# Side-chain replacements in a minibinder against a bacterial nucleotidyltransferase domain

The target is a bacterial polymerase beta nucleotidyltransferase domain-containing protein.

Target sequence: MIDEQRLKQTVQHIVEAAHPSRVILFGSYGRNEATENSDLDLMIIQPRVENQIEEMIHLRQILGSIGIGIDLLIYSEAEFERRRRVPGTVHYWAHREGRTLYEAAH

Starting minibinder, 63 residues: HLTKEQQKIKAEIREELKKEVKKQIRLVKKGLRDRKNVSPEKIAYYMDRATELEDNLVELDKQ

The binder lays two helices across the site. Its first helix follows a target helix bearing the nonpolar Ile53, Met56 and Ile57, along with Arg60 and Gln61. Its second runs from the target's Val90 and Trp93, past Tyr75, to Ile53. Both approach an acidic patch formed by the target's Asp39, Asp41 and Asp71.

All structures and binding effects here are computed, not measured. Each candidate is made from, and compared with, the best design so far, called the current lead.

## The acidic patch and the binder's C-terminus

With Arg49→Ala, the binder is predicted to rank far below the current lead, here the starting design. Arg49, on the second helix, forms salt bridges with the target's Asp41 and Asp71. Alanine has neither the reach nor the charge for these, which probably explains why the candidate cannot be placed reliably on the target. Arg49 stays.

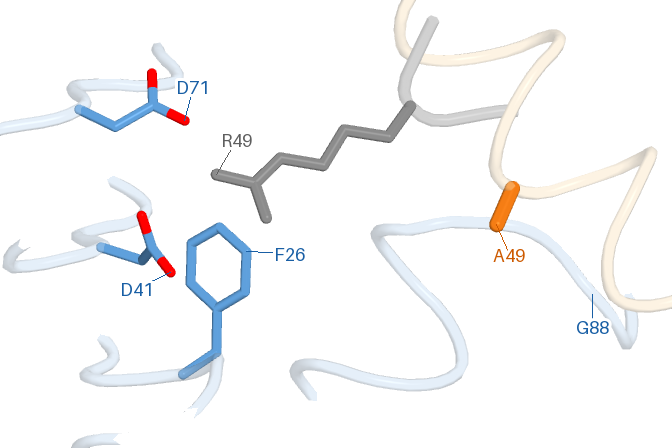
Arg49→Ala laid onto the earlier pose, with the old side chain gray, the new one orange, and target residues Phe26, Asp41, Asp71 and Gly88 blue. These views use one predicted model apiece and draw its polar contacts as dashes; the text goes by what most predictions agree on, which may be fewer bonds.

Glu20→Val pushes predicted binding sharply downward. Glu20, on the first helix, sits near the like charges of the target's Asp39 and Asp71, so removing it might seem helpful, yet valine leaves the binding mode uncertain. The contacts do not explain this; perhaps a short, branched, nonpolar residue suits neither the helix nor these polar surroundings.

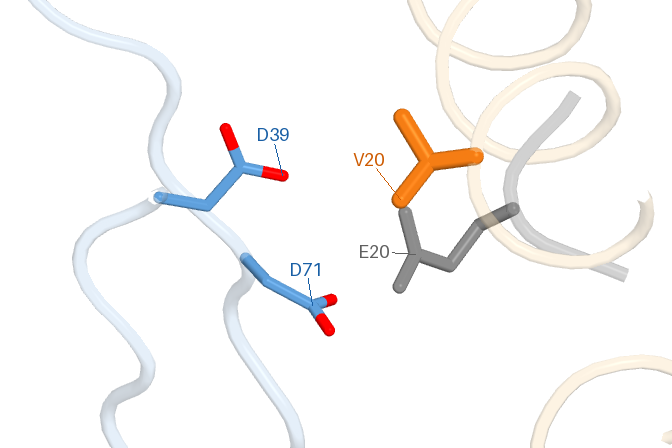
Glu20→Val laid onto the earlier pose, beside target Asp39 and Asp71.

In the Gln63→Val candidate, modelled recognition of the target is better. Glutamine at the binder's C-terminus makes no lasting contact, whereas valine rests against the target's Ile53, plausibly covering more of that nonpolar side chain. This candidate becomes the current lead.

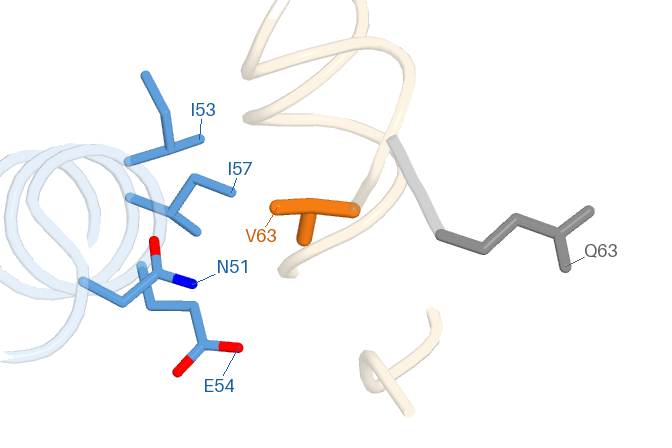
Gln63→Val near target Asn51, Ile53, Glu54 and Ile57, with the old binder laid onto the new pose.

For Arg49→Asn, the computed result is a large loss relative to the current lead. No dependable complex emerges once the salt bridges to the target's Asp41 and Asp71 are removed. Asparagine can form hydrogen bonds but fares as poorly as alanine, suggesting that the position needs length and positive charge.

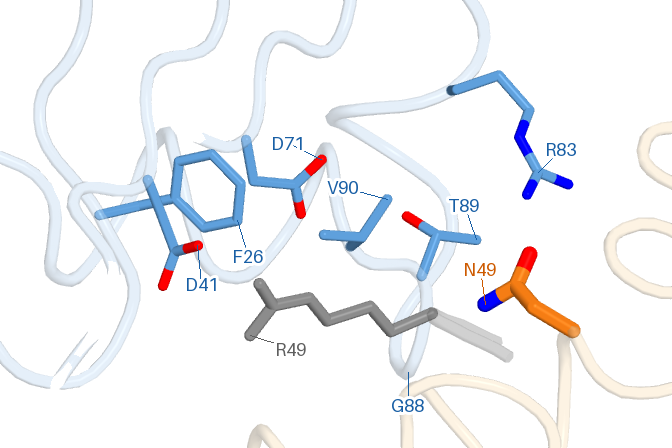
Arg49→Asn laid onto the earlier pose, among target residues including Phe26, Asp41, Asp71 and Val90.

## The nonpolar surfaces around the target's Met56 and Trp93

Provided Asn56→His is present, the binder's hold is expected to loosen. Asn56, on the second helix, touches the target's Ile53, and histidine reaches Gln52 and Met56 as well. Elsewhere, the binder's Glu41 loses contact with the target's Trp93. The larger ring may seat the helix less well despite its added contacts, and Asn56 stays.

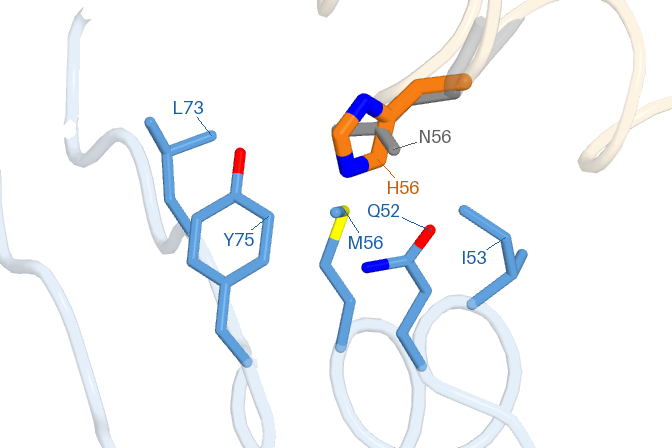
Asn56→His with target Gln52, Ile53, Met56, Leu73 and Tyr75.

The Ile13→Asn candidate shows greatly reduced binding in the model. Ile13, on the first helix, nestles among the target's Met56, Ile57 and Arg60. With asparagine, no convincing arrangement is found, probably because an amide is costly to bury against largely nonpolar atoms.

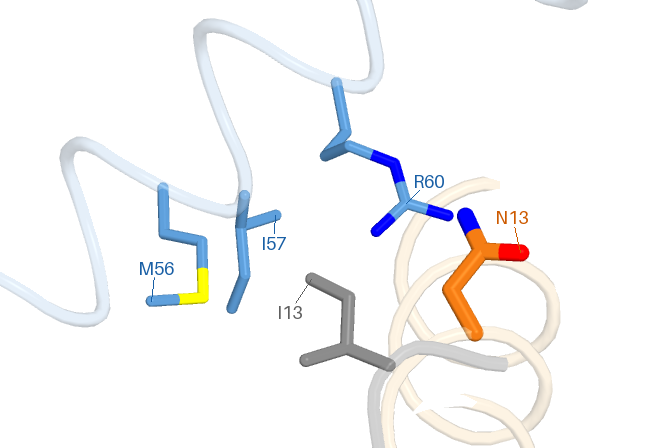
Ile13→Asn laid onto the earlier pose, facing target Met56, Ile57 and Arg60.

With Tyr45→Arg, the binder likely ranks far below the current lead. Tyr45, early in the second helix, lays its ring against the target's Val90 and Trp93. A flexible, charged arginine seems a poor substitute for that flat surface, and the candidate's placement becomes doubtful.

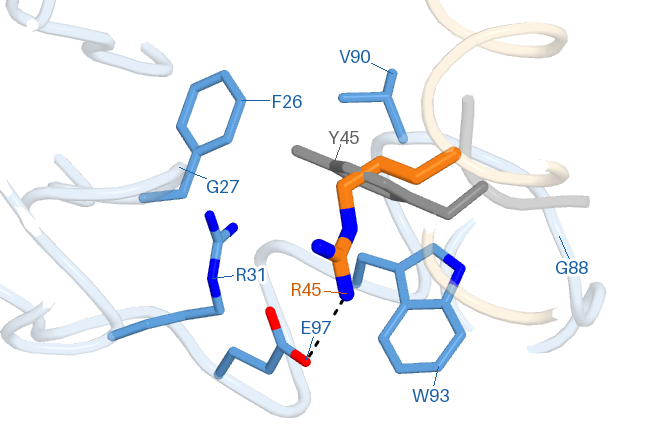
Tyr45→Arg among target residues including Arg31, Gly88, Val90 and Trp93.

Leu17→His drives predicted binding steeply downward. Leu17, on the first helix, has no persistent target contact, so lost contacts cannot explain why the complex becomes ill-defined. The leucine may support the binder's own packing, or histidine may be too polar for the space.

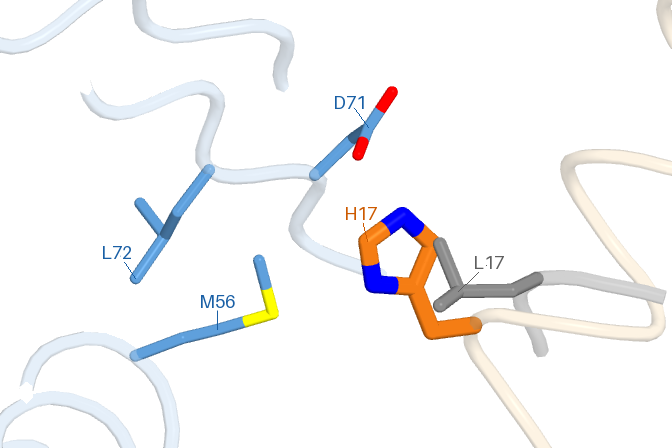
Leu17→His laid onto the earlier pose, near target Met56, Asp71 and Leu72.

In the Ile13→Glu candidate, computed recognition is much poorer. Glutamate could in principle pair with the target's Arg60, but it gives up isoleucine's fit against Met56, Ile57 and Arg60, and no trustworthy pose results. Together with the asparagine result, this points to a need for nonpolar packing at binder position 13.

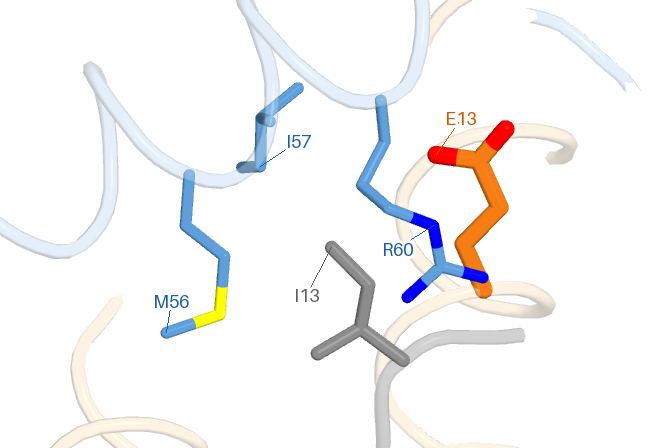
Ile13→Glu laid onto the earlier pose, facing target Met56, Ile57 and Arg60.

For Leu2→Gln, the predicted result is approximate parity with the current lead. Leu2, in the binder's N-terminal loop, touches the target's Ile57, while glutamine finds no regular partner. The binder shifts: its Glu5 leaves the target's Gln61, and its Lys10 and Arg14 gain salt bridges to Glu54. These changes may offset one another, and the replacement is not carried forward.

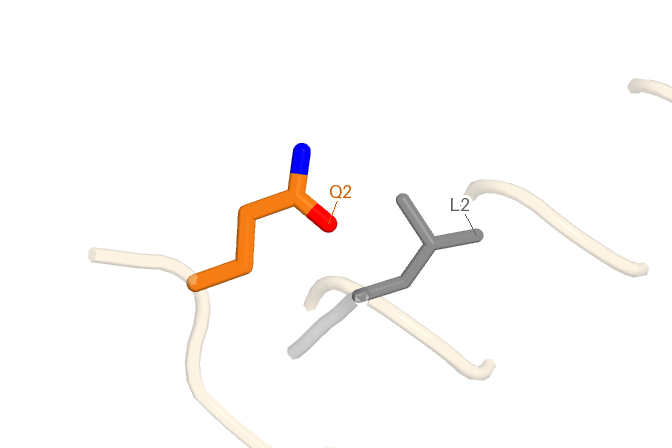
Leu2→Gln with the old binder laid onto the new pose and no target residue near enough to draw.

## Charged residues around the target's Asp71 and Tyr75

Provided Glu20→Arg is present, the binder's hold is expected to tighten greatly. Where glutamate faces like charges, arginine forms salt bridges with the target's Asp39 and Asp71, lies against Asp71 and hydrogen-bonds to the backbone of Ile70. The binder's Arg49 gives up its bridge to Asp41 but gains contact with Val90. Turning repulsion into attraction probably accounts for the gain, and this candidate, which keeps Val63, becomes the current lead.

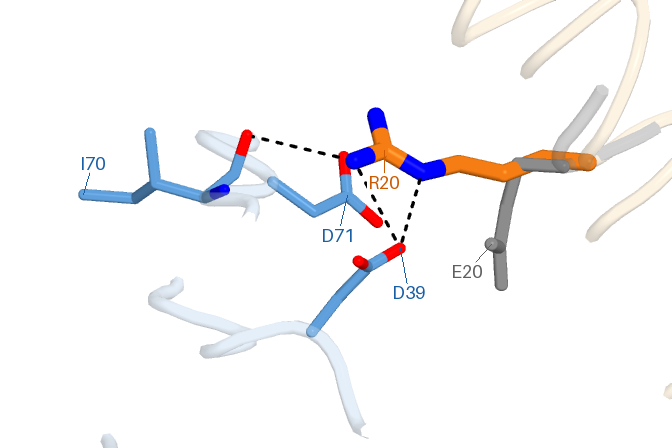
Glu20→Arg with target Asp39, Ile70 and Asp71.

The Glu52→Ile candidate shows reduced predicted binding. Glu52, on the second helix, touches and hydrogen-bonds to the target's Tyr75, though it lies near the like charge of Glu79. Isoleucine contacts Val90 instead, and the binder's distant Leu2 and Glu5 lose their contacts as others form along the first helix. The bond to Tyr75 appears worth the nearby repulsion, and Glu52 stays.

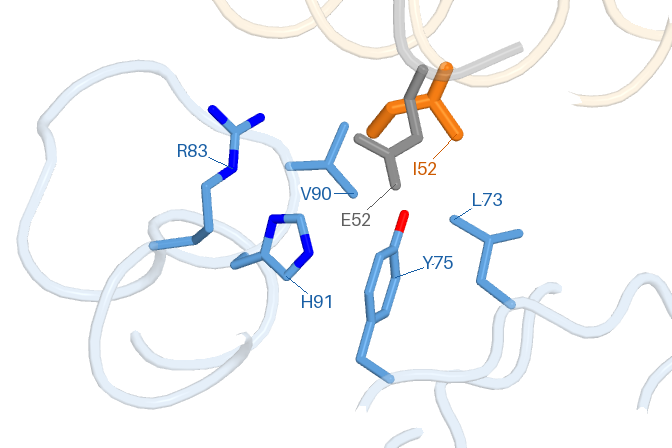
Glu52→Ile with target Leu73, Tyr75, Arg83, Val90 and His91.

## Along the target helix from Ile53 to Gln61

With Lys10→Pro, the binder is predicted to rank below the current lead. Lys10 only grazes the target's Ile57, and proline makes no sustained contact. However, proline lacks the backbone hydrogen that a helix relies on. A distorted first helix could explain why the binder's Leu2 and Glu5 release the target's Ile57 and Gln61, even as its Arg14 gains a salt bridge to Glu54.

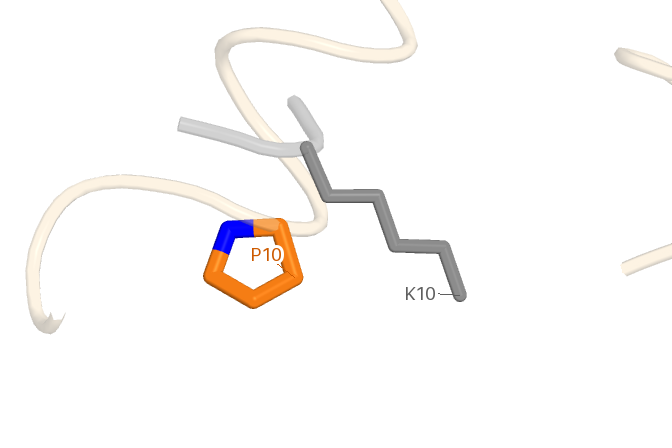
Lys10→Pro with the old binder laid onto the new pose and no target residue within drawing range.

Glu16→Tyr pushes modelled binding far downward. Glu16, on the first helix, forms a salt bridge with the target's Arg60. Tyrosine instead hydrogen-bonds to Asp39 and presses against Asp39, Ile70 and Asp71. The binder's Arg20 gains a bridge to Asp41 but loses its bond to Ile70 and its packing against Asp71. The ring thus seems both to sacrifice a charge pair and to crowd a useful neighbour.

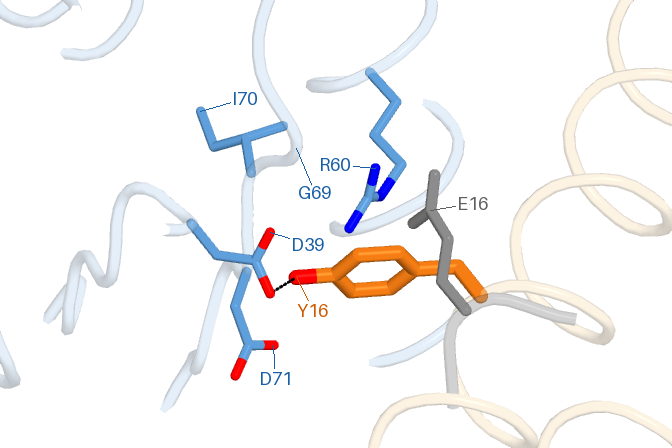
Glu16→Tyr with target Asp39, Arg60, Gly69, Ile70 and Asp71.

In the Leu60→Gln candidate, predicted recognition is far poorer. Leu60, late in the second helix, sits against the target's Ile53. Glutamine is similar in size but polar, and the model settles on no clear complex, suggesting that this contact depends on nonpolar character.

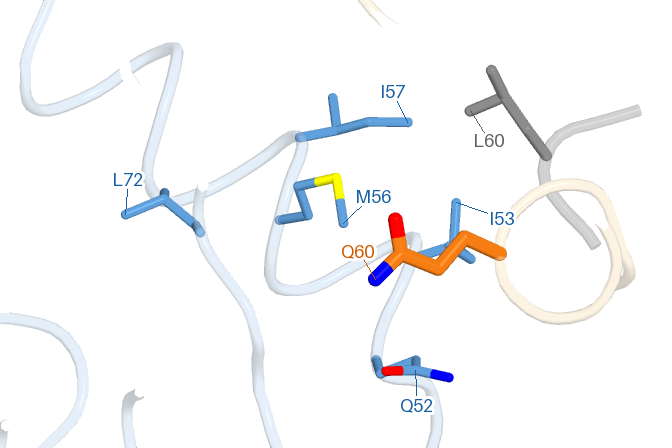
Leu60→Gln laid onto the earlier pose, near target Gln52, Ile53, Met56 and Ile57.

## The target's Asp71 strand and the surface at Ile53

For Leu53→Tyr, the computed result is a large gain over the current lead. The binder's Leu53, on the second helix, does not consistently reach the target. Tyrosine extends to lie against the target's Asp71 and Leu73 and hydrogen-bonds to Asp71, while the binder's Arg49 recovers its salt bridge to Asp41. A ring tipped with a hydroxyl seems well matched to a strand that offers both nonpolar surface and a carboxylate. Tyr53 joins Arg20 and Val63 in the current lead.

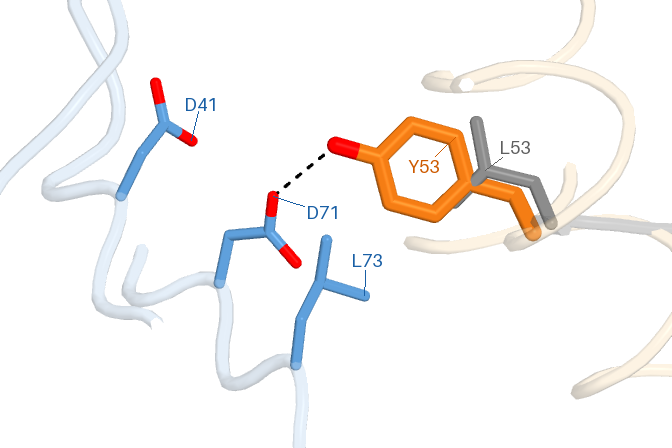
Leu53→Tyr with target Asp41, Asp71 and Leu73.

Provided Tyr53→Phe is present, the binder's hold is expected to loosen greatly. Phenylalanine still touches the target's Asp71 but loses the hydrogen bond and the contact with Leu73, and the binder's Glu52 no longer rests against Tyr75. Because the two rings differ only by a hydroxyl, the comparison suggests that this group supplies much of tyrosine's benefit.

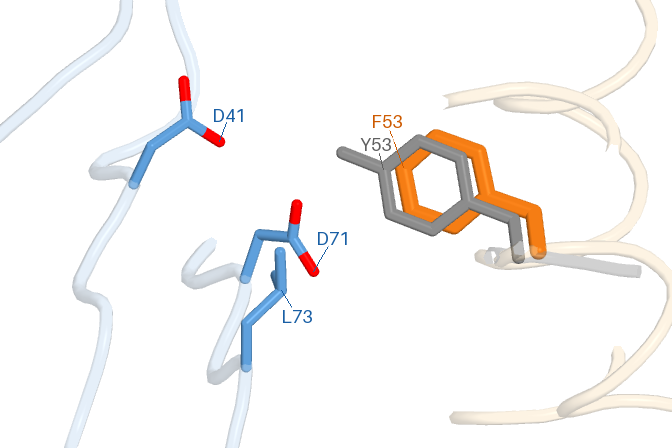
Tyr53→Phe with target Asp41, Asp71 and Leu73.

The Leu60→Arg candidate shows much weaker computed binding. Without leucine against the target's Ile53, the binder again has no well-supported position. Both a neutral polar residue and a charged one fare badly here, strengthening the case for a hydrophobic side chain.

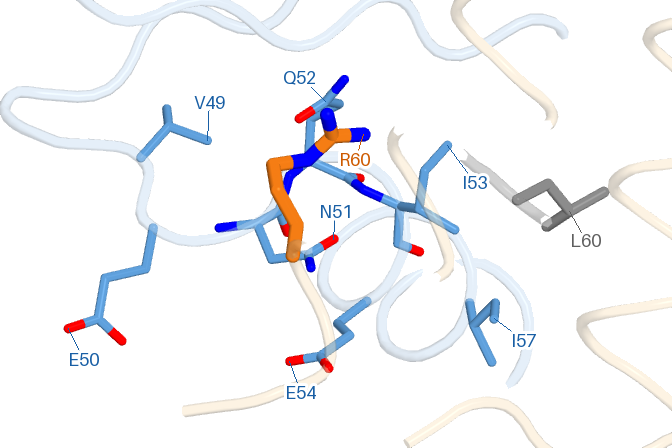
Leu60→Arg laid onto the earlier pose, near target residues including Gln52, Ile53, Glu54 and Ile57.

With Arg20→Gln, the binder is predicted to rank below the current lead. Glutamine hydrogen-bonds to the target's Asp39, but lacks arginine's salt bridges to Asp39 and Asp71 and its bond to the Ile70 backbone. A new contact between the binder's Arg49 and the target's Phe26 does not make up the difference. Across the residues tried at position 20, a long polar side chain appears to preserve the pose, and a positive one to serve best.

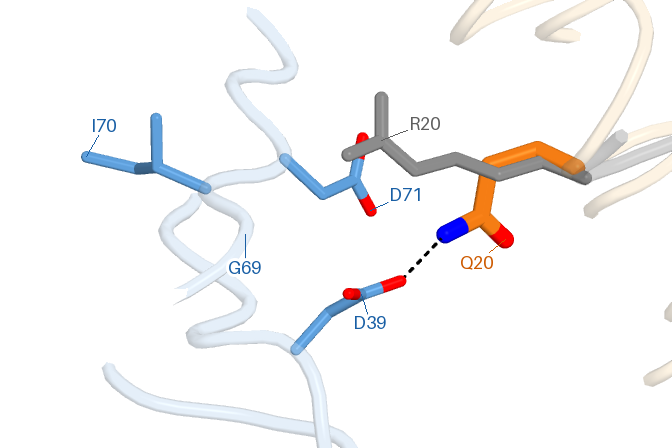
Arg20→Gln with target Asp39, Gly69, Ile70 and Asp71.

## The interface as a whole

The best design overall carries Glu20→Arg + Leu53→Tyr + Gln63→Val. It is predicted to bind far better than the start, and its interface is modelled with confidence.

Final sequence: HLTKEQQKIKAEIREELKKRVKKQIRLVKKGLRDRKNVSPEKIAYYMDRATEYEDNLVELDKV

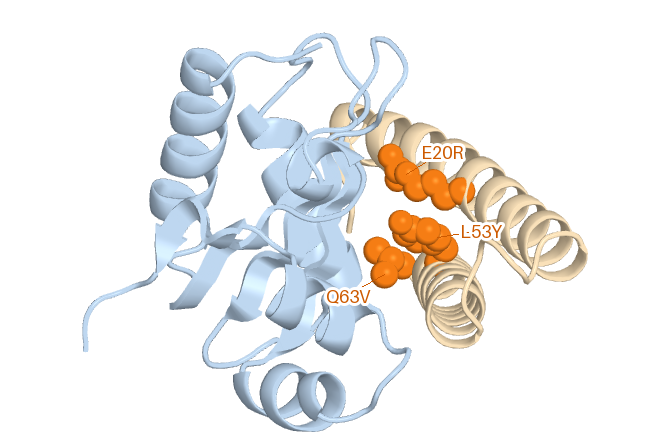
The final complex, with the target pale blue, the binder pale orange, and the side chains from Glu20→Arg + Leu53→Tyr + Gln63→Val as orange spheres.

The predictions favor a binder that meets the target's Asp39, Asp41 and Asp71 with long, positive side chains at positions 20 and 49, together with a hydroxyl-bearing ring at position 53. They also favor glutamate where it has a specific partner: binder position 16 with the target's Arg60, and position 52 with Tyr75.

Around this polar centre, they favor hydrophobic packing, with the binder's Ile13 against the target's Met56 and Ile57, its Leu60 and Val63 against Ile53, and its Tyr45 against Val90 and Trp93. The binder's Leu17 appears worth keeping despite its lack of steady contact, while position 2 tolerates glutamine.

On the binder, the predictions disfavor polar or charged residues at positions 13 and 60, arginine at 45, short neutral residues at 49, valine or a negative charge at 20, and removal of the hydroxyl at 53. They also weigh against proline within the first helix and against the rings tried at 16 and 56, which add local contacts but appear to disturb others.